The target was a protein containing a DNA ligase D 3'-phosphoesterase domain. Its binding site lay across several β-strands and neighbouring loops, with exposed hydrophobic side chains among lysines and glutamates.

Target sequence: MPTFVVHEHWATAHHFDFRLEMDGVLKSWAVPKGPPLESGTKRLAIAVEDHALEYGSFEGTIPEGGYGAGKVTIWDRGEYVLMEREPHMILIDIQGARLRGPYVLIFMKEERGQEQWLLFKKSS

Starting nanobody: EVQLVESGGGLVQPGRSLTLSCAASGFTVADSFMGWYRQAPGKQRELVAAIDDVTTFYADSVKGRFTISRDNAKNSIYLQMNSLRPEDTALYYCAALPDTTYSFYWGQGTQVTVSS

The predicted pose of the binder on its target:
């Protein structure tokens, strides 16, 4: 089964990175407030560049002056089942330590080349 | 078969109000993620408002002017659009992620034109 990882990143702005193993890479979204634990809470998820699969096990401090400088830890990880993938929606069943059950990414808009999505836990 | 049928679009003057309706069949609106998207000429489709069994969501451009609501007895959602502006001119689509399916469904759209 494909893997997911949530990195917590203490950079200039504290944020989370939600990553899915998909298409041979880690498809990634920056989630400023982190993935929700409660059903229905909608979190902004900003699509960012893909990462190599091996980055999913990374923890450490990225040196100052480099891209993405700051402390990175694994906040959650595990496997997921891809239930549906469409241009405006990704529906997955997450099997993590913190995140469990059906999660949805819903496309909102593209602005200045950056895709904005909603991430939430589905009620059922 | 899942169907979404929008209605209530039209030509209105700036500052006026309009109510859009979306009647759903083939699934229960109450248990589903439902949304309104819009697409202006030459622009990409964007989410305007959404509702599920827990919360609502509004795009920043419409907060305080638009209200999404749900009528479970009629299996329908609505978009109350107040203080309309020319930039609200677009084809408005009802969209759904039904609780019983894993597909995202679209209506055919209803045109809203805001012009003097």
């Amino acid at each position: 089964m494909p893997t997911f990882v949530v990195h917590e990143h203490w950079a200039t702005a504290h944020h989370f990175d939600f990553r899915l193993e998909m298409d041979g890479v880690l498809k990634s979204w920056a989630v400023p407030k982190g993935p929700p634990l409660e059903s229905g809470t909608k979190r902004l998820a900003i699509a960012v560049e893909d990462h190599a699969l091996e980055y999913g096990s990374f923890e450490g401090t990225i040196p100052e002056g480099g891209y993405g400088a700051g402390k990175v830890t694994i906040w959650d990880r595990g496997e997921y089942v891809l239930m549906e993938r469409e241009p405006h929606m990704i529906l997955i069943d997450i099997q993590g330590a913190r995140l469990r059950g059906p999660y949805v990414l819903i496309f909102m808009k593209e602005e200045r080349g950056q895709e904005q999505w909603l991430l939430f836990k589905k009620s059922s | 078969e899942v169907q979404l049928v929008e209605s209530g679009g039209g030509l209105v003057q700036p500052g006026r109000s309009l109510t859009l309706s979306c009647a759903a069949s083939g699934f229960t609106v109450a248990d589903s993620f439902m949304g309104w998207y819009r697409q202006a000429p030459g622009k990409q489709r964007e989410l305007v408002a959404a509702i599920d069994d827990v919360t609502t969501f509004y795009a920043d451009s419409v907060k305080g002017r638009f209200t999404i609501s749900r009528d479970n007895a009629k299996n329908s959602i609505y978009l109350q659009m107040n203080s309309l502006r020319p930039e609200d001119t677009a084809l408005y689509y009802c969209a759904a992620l039904p609780d019983t399916t894993y597909s995202f469904y679209w209506g055919q759209g209803t045109q809203v034109t805001v012009s003097s």

All structures and changes in binding described here were computed, not measured. Residues are numbered sequentially along each chain, without an antibody numbering scheme.

In the starting model, the nanobody used its framework as well as its three CDR loops. Framework residues Tyr37 and Leu47 hydrogen-bonded to the target's backbone at Phe107 and Met108, respectively. Each step mutated the working design, meaning the best one found so far.

## Step 1: V54I, D99E

Val54 in CDR2 rested against target Gly40, while Asp99 in CDR3 formed a salt bridge with target Lys122. Lengthening both left predicted binding about the same, and neither mutation was kept. Ile54 found no new partner, and Glu99 traded the bridge for hydrogen bonds to target Lys122 and Ser124, apparently an even exchange.

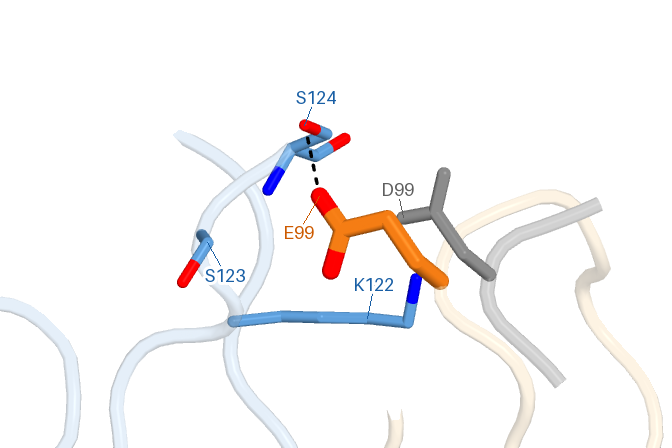
D99E, with the old side chain gray, the new one orange, and target Lys122, Ser123 and Ser124 blue. Each close-up shows one of several predicted models, with close polar atoms joined by dashes; only those that persist from model to model count as bonds in the text.

## Step 2: F57M

Flexible methionine replaced CDR2's Phe57, which lay against target Met108 and Leu118. Expected affinity hardly moved, so phenylalanine stayed. Met57 held on to Leu118 and exchanged Met108 for target Lys42, suggesting that either hydrophobic side chain could serve.

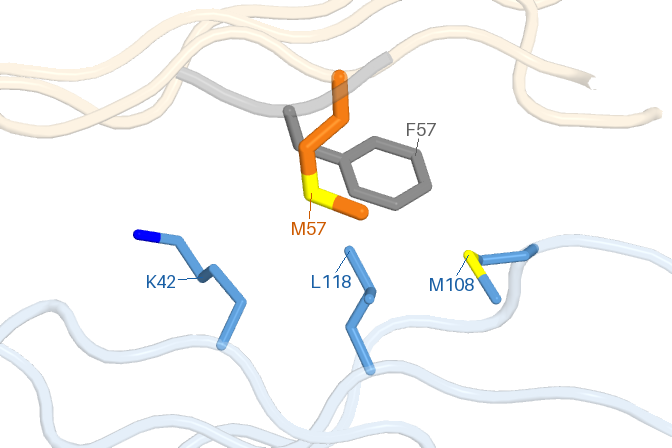
F57M beside target Lys42, Met108 and Leu118.

## Step 3: F33Y, F104Y

Two rings gained hydroxyls. Phe33 in CDR1 had contacted target Ile106 and Phe120; Phe104 in CDR3 had covered target Met89 and Ile106, its backbone hydrogen-bonded to Glu86. Predicted binding was weaker, and the pair was dropped. Tyr33 additionally reached target Lys42 and Tyr104 target His88, so the contacts did not explain the decline.

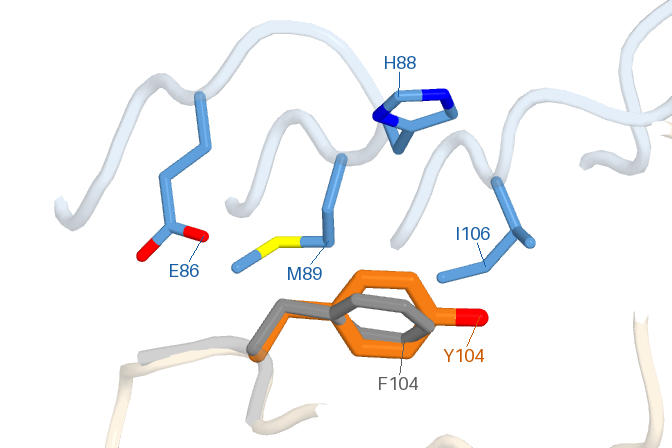
F104Y among target Glu86, His88, Met89 and Ile106.

## Step 4: D52Y, T55S, P98L, S103G

In CDR2, Asp52 formed a salt bridge with target Lys42, and Thr55 hydrogen-bonded to that lysine and Gly40. In CDR3, Pro98 and Ser103 grazed target Lys122 and Glu86, respectively. The four mutations were predicted to diminish binding greatly and were discarded. The variant could not be placed reliably; losing the salt bridge was one possible cause.

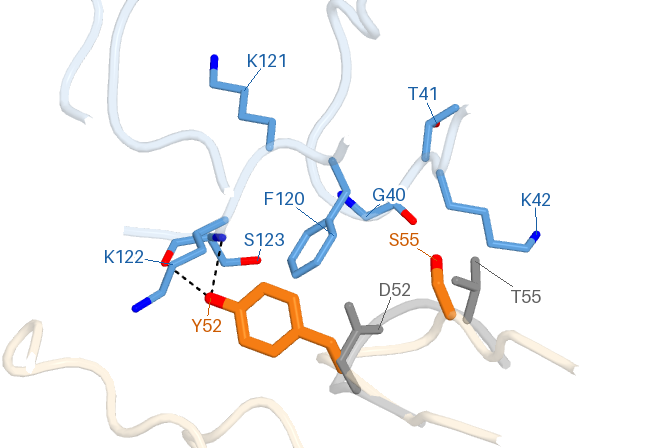
D52Y and T55S near target Gly40, Lys42 and Phe120.

## Step 5: F33M, L97Y, Y102K, F104N

Besides the two phenylalanines from step 3, this step changed CDR3's Leu97, which touched target Met89, Val104 and Lys122, and Tyr102, which lay on target Met83 and Leu91. The result was expected to be a far weaker binder and was set aside. Its position was uncertain, but adding polar groups over a hydrophobic patch probably cost packing.

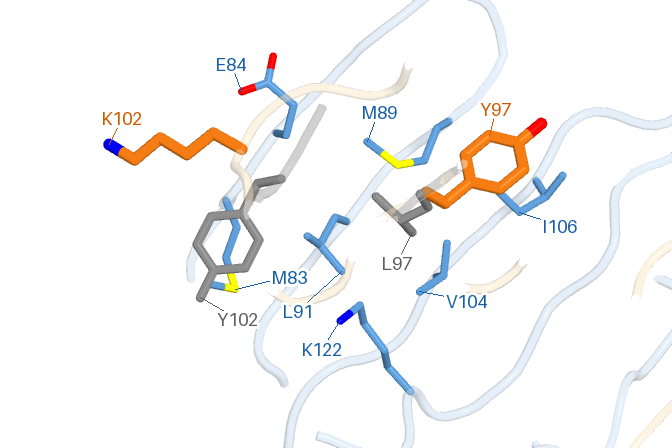
Y102K and L97Y, overlaid on the earlier design's pose, near target Met83, Met89, Leu91 and Val104.

## Step 6: D52S, V54I

Serine replaced Asp52, the partner of target Lys42, and isoleucine again replaced Val54 beside target Gly40. Predicted binding was much weaker, with no dependable arrangement of the complex, and the working design stood. Because V54I had been tolerated in step 1, the missing negative charge was the likelier cause.

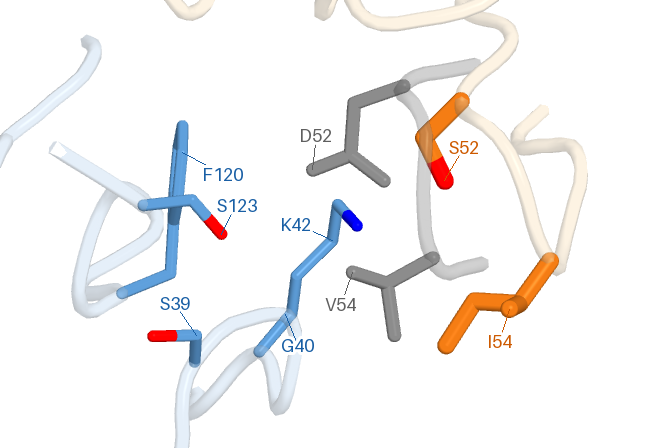
V54I and D52S beside target Ser39, Gly40 and Lys42.

## Step 7: L97F, P98Q

Leu97 sat among target Met89, Val104 and Lys122, and Pro98 brushed the same lysine. Replacing both was expected to reduce affinity sharply, so neither mutation was retained. The model offered no trustworthy contacts. A ring may have crowded the leucine's space, or removing proline may have loosened the loop.

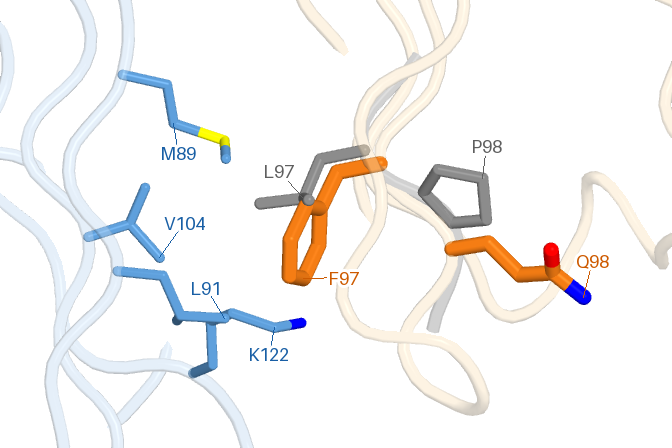
L97F and P98Q with target Met89, Leu91, Val104 and Lys122.

## Step 8: D99P

Proline replaced Asp99, the salt-bridge partner of target Lys122. Predicted binding was essentially unchanged, and aspartate remained. Pro99 only skimmed the lysine, implying that this bridge contributed little, as is common for charge pairs exposed to water.

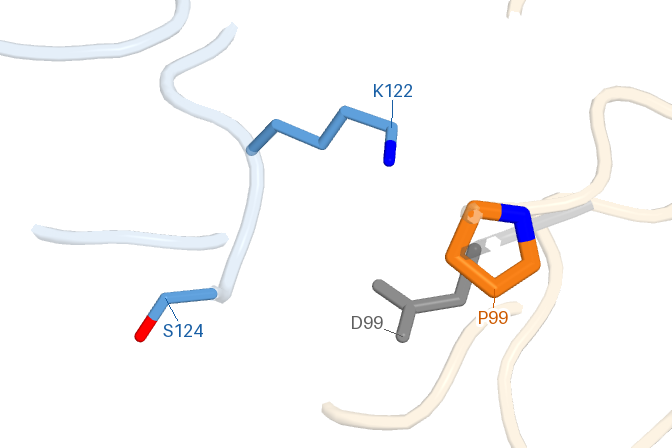
D99P near target Lys122 and Ser124.

## Step 9: V54Y, T101S

Val54 touched only target Gly40, and CDR3's Thr101 had no consistent partner. These mutations were predicted to boost binding, and both entered the working design. Tyr54 spread over target Ser39 and Gly40, while Ser101 just reached target Lys122. The ring's broader coverage of the loop plausibly helped, although the pair was not separated.

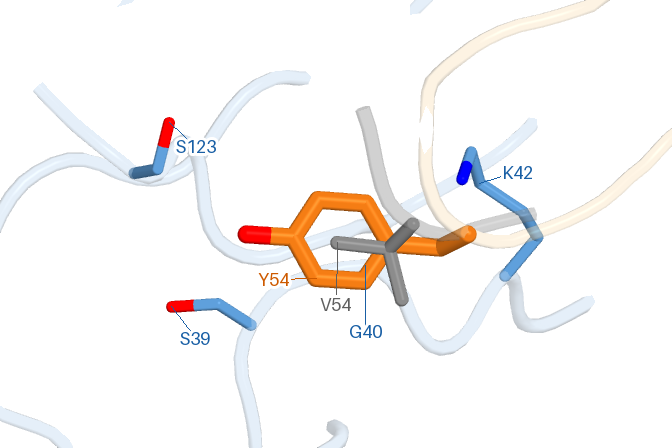
V54Y beside target Ser39, Gly40, Lys42 and Ser123.

## Step 10: P98L, D99N

Pro98 lightly touched target Lys122, and Asp99 now hydrogen-bonded to target Lys122 and Ser124. With both mutated, predicted binding was weaker, and the variant was dropped. Leu98 remained marginal and Asn99 bonded to the lysine. Elsewhere, Phe33 lost target Ile106 and Phe104 lost its bond to target Glu86, suggesting a shift in how the nanobody sat.

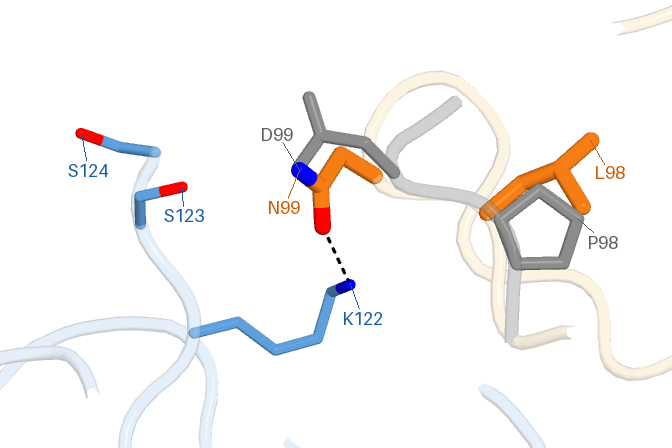
D99N and P98L near target Lys122, Ser123 and Ser124.

## Step 11: D99Q, F104E

Glutamine replaced Asp99 beside target Lys122 and Ser124, and glutamate replaced Phe104 over target Met89 and Ile106. Expected affinity fell steeply, and neither mutation was kept. No reliable complex emerged. Since position 99 had tolerated other substitutions, putting a charge against hydrophobic side chains was the more probable problem.

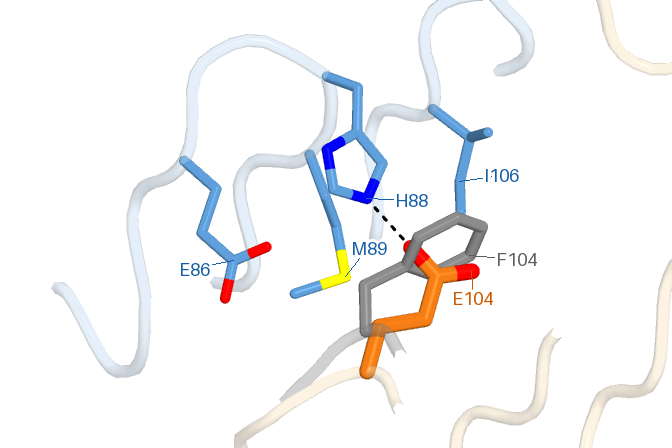
F104E among target Glu86, His88, Met89 and Ile106.

## Step 12: D52N, P98L, D99R, S101T

Asp52 paired with target Lys42, while Pro98, Asp99 and Ser101 gathered around target Lys122. Changing all four was predicted to diminish binding severely, leaving the working design in place. The variant's placement was unresolved. It again lacked the charge at position 52, and Arg99 may also have repelled Lys122.

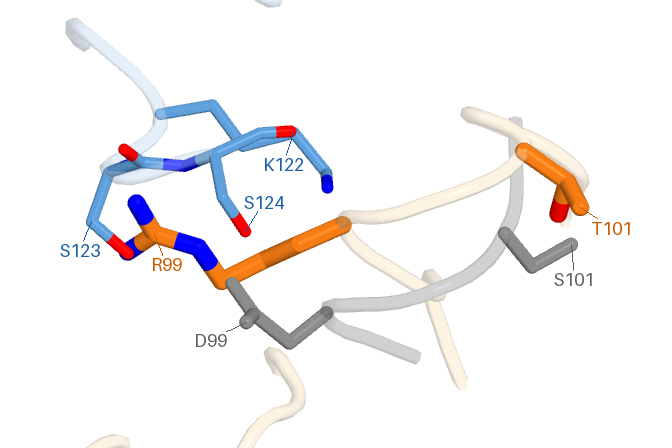
D99R and S101T, overlaid on the earlier design's pose, near target Lys122, Ser123 and Ser124.

## Step 13: Y54A, Y102V

Smaller residues replaced two tyrosines: Tyr54, on target Ser39 and Gly40, and Tyr102, on target Met83 and Leu91. This variant was expected to be a much weaker binder and was rejected. Ala54 made no lasting contact, and Val102 kept only Leu91. Although Asp52 gained packing against target Lys42, hydrogen bonds to target Ser124 and Glu86 disappeared. Shrinking two contact areas at once may have unsettled the interface.

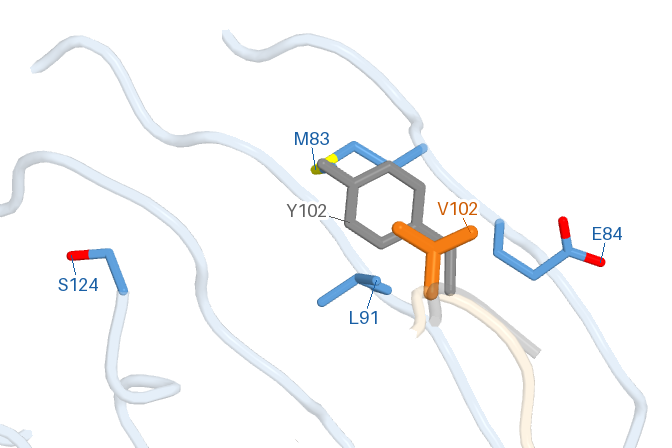
Y102V near target Met83, Glu84 and Leu91.

## Step 14: F104Y

Phe104, lying over target Met89 and Ile106, became tyrosine, this time alone. Predicted binding was stronger, and the mutation was carried forward. Tyr104 preserved the old contacts and added target His88, the likely source of the gain. This cast suspicion on F33Y in step 3, though the working design had changed since then. A useful mutation can be masked by its companion.

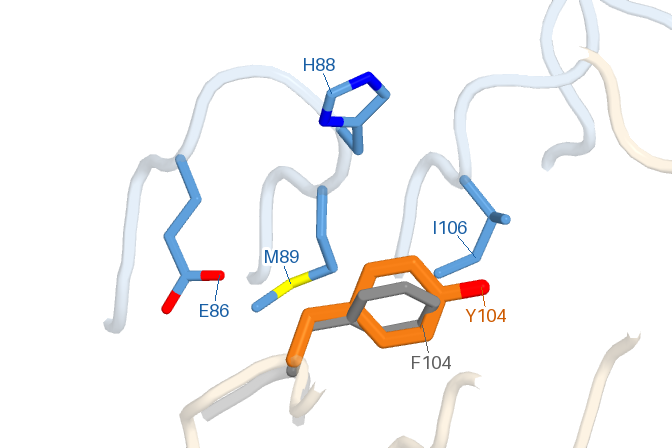
F104Y with target Glu86, His88, Met89 and Ile106.

## Step 15: T55G, D99S, Y102T, S103K

Thr55 hydrogen-bonded to target Lys42, and Tyr102 covered target Met83 and Leu91. Asp99 by now only grazed target Lys122 and Ser123, while Ser103 brushed target Glu86 and Met89. Together the mutations were expected to enhance affinity, and all four joined the working design.

Lys103 formed a salt bridge with target Glu84, and Ser101 gained a backbone hydrogen bond to Lys122. Gly55 had no steady partner, Ser99 stayed peripheral, and Thr102 retained only Leu91. The new polar contacts may have outweighed the losses, but no single mutation could be credited.

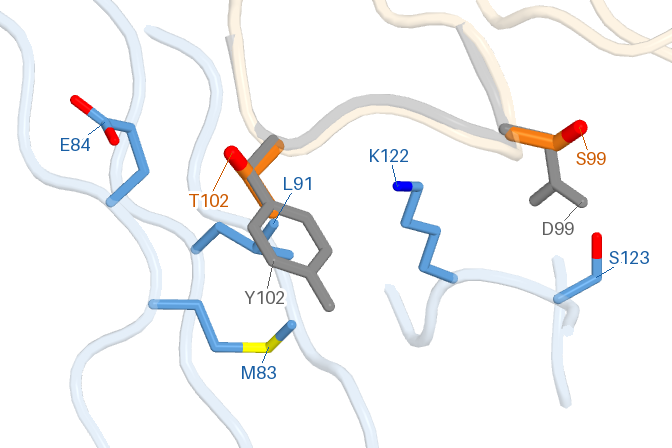
Y102T and D99S near target Met83, Glu84, Leu91 and Lys122.

## Step 16: Y54L

Leucine replaced Tyr54, which now spanned target Ser39, Gly40 and Ser123. The mutation was predicted to diminish binding, so tyrosine stayed. Leu54 reached only Gly40, as valine and isoleucine had, supporting the idea that a broad ring suited these loops better.

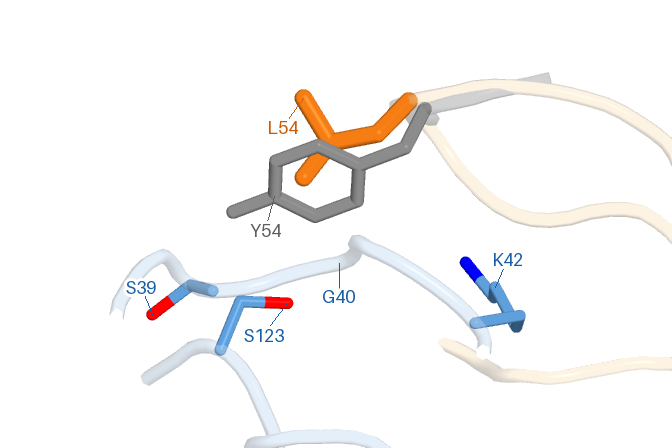
Y54L beside target Ser39, Gly40, Lys42 and Ser123.

## What the predictions favored

The best design came from step 15 and carried V54Y, T55G, D99S, T101S, Y102T, S103K and F104Y. Its interface was modelled with confidence, and its predicted binding was far stronger than the starting nanobody's.

Final nanobody: EVQLVESGGGLVQPGRSLTLSCAASGFTVADSFMGWYRQAPGKQRELVAAIDDYGTFYADSVKGRFTISRDNAKNSIYLQMNSLRPEDTALYYCAALPSTSTKYYWGQGTQVTVSS

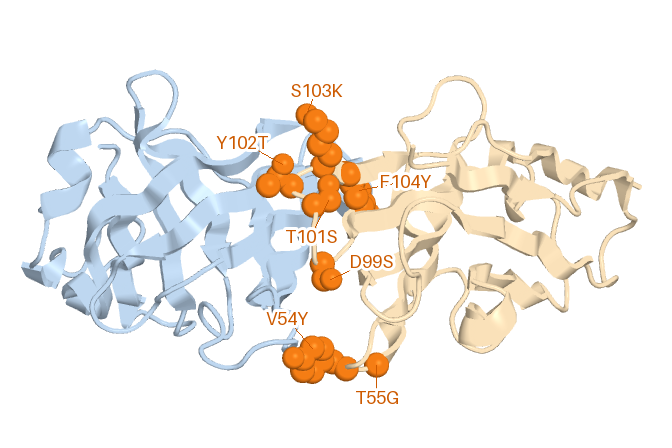
The final complex, with the target pale blue, the nanobody pale orange, and side chains that differ from the start as orange spheres.

The predictions favored hydrophobic cover for the target's strands: Phe33 on target Ile106 and Phe120, Leu97 on target Val104, Tyr104 on target His88, Met89 and Ile106, and phenylalanine or methionine at position 57. The framework's Tyr37, Gln44, Leu47 and Trp106 made contacts in both the starting and final models, but were never varied.

Around this core, the favored binder offered Asp52 to target Lys42 and Tyr54 to the target's Ser39–Gly40 loop. Lys103 opposite target Glu84 looked useful, though it was only tested in combination. Position 99 was permissive, and position 102 did not always need a ring.

The predictions argued against removing the charge at position 52, shrinking Tyr54, or putting glutamate or asparagine at position 104. Every variant that altered Phe33, Leu97 or Pro98 also had weaker predicted binding. Apart from Y54L, these warnings came from combined mutations, so each position's share remained an inference.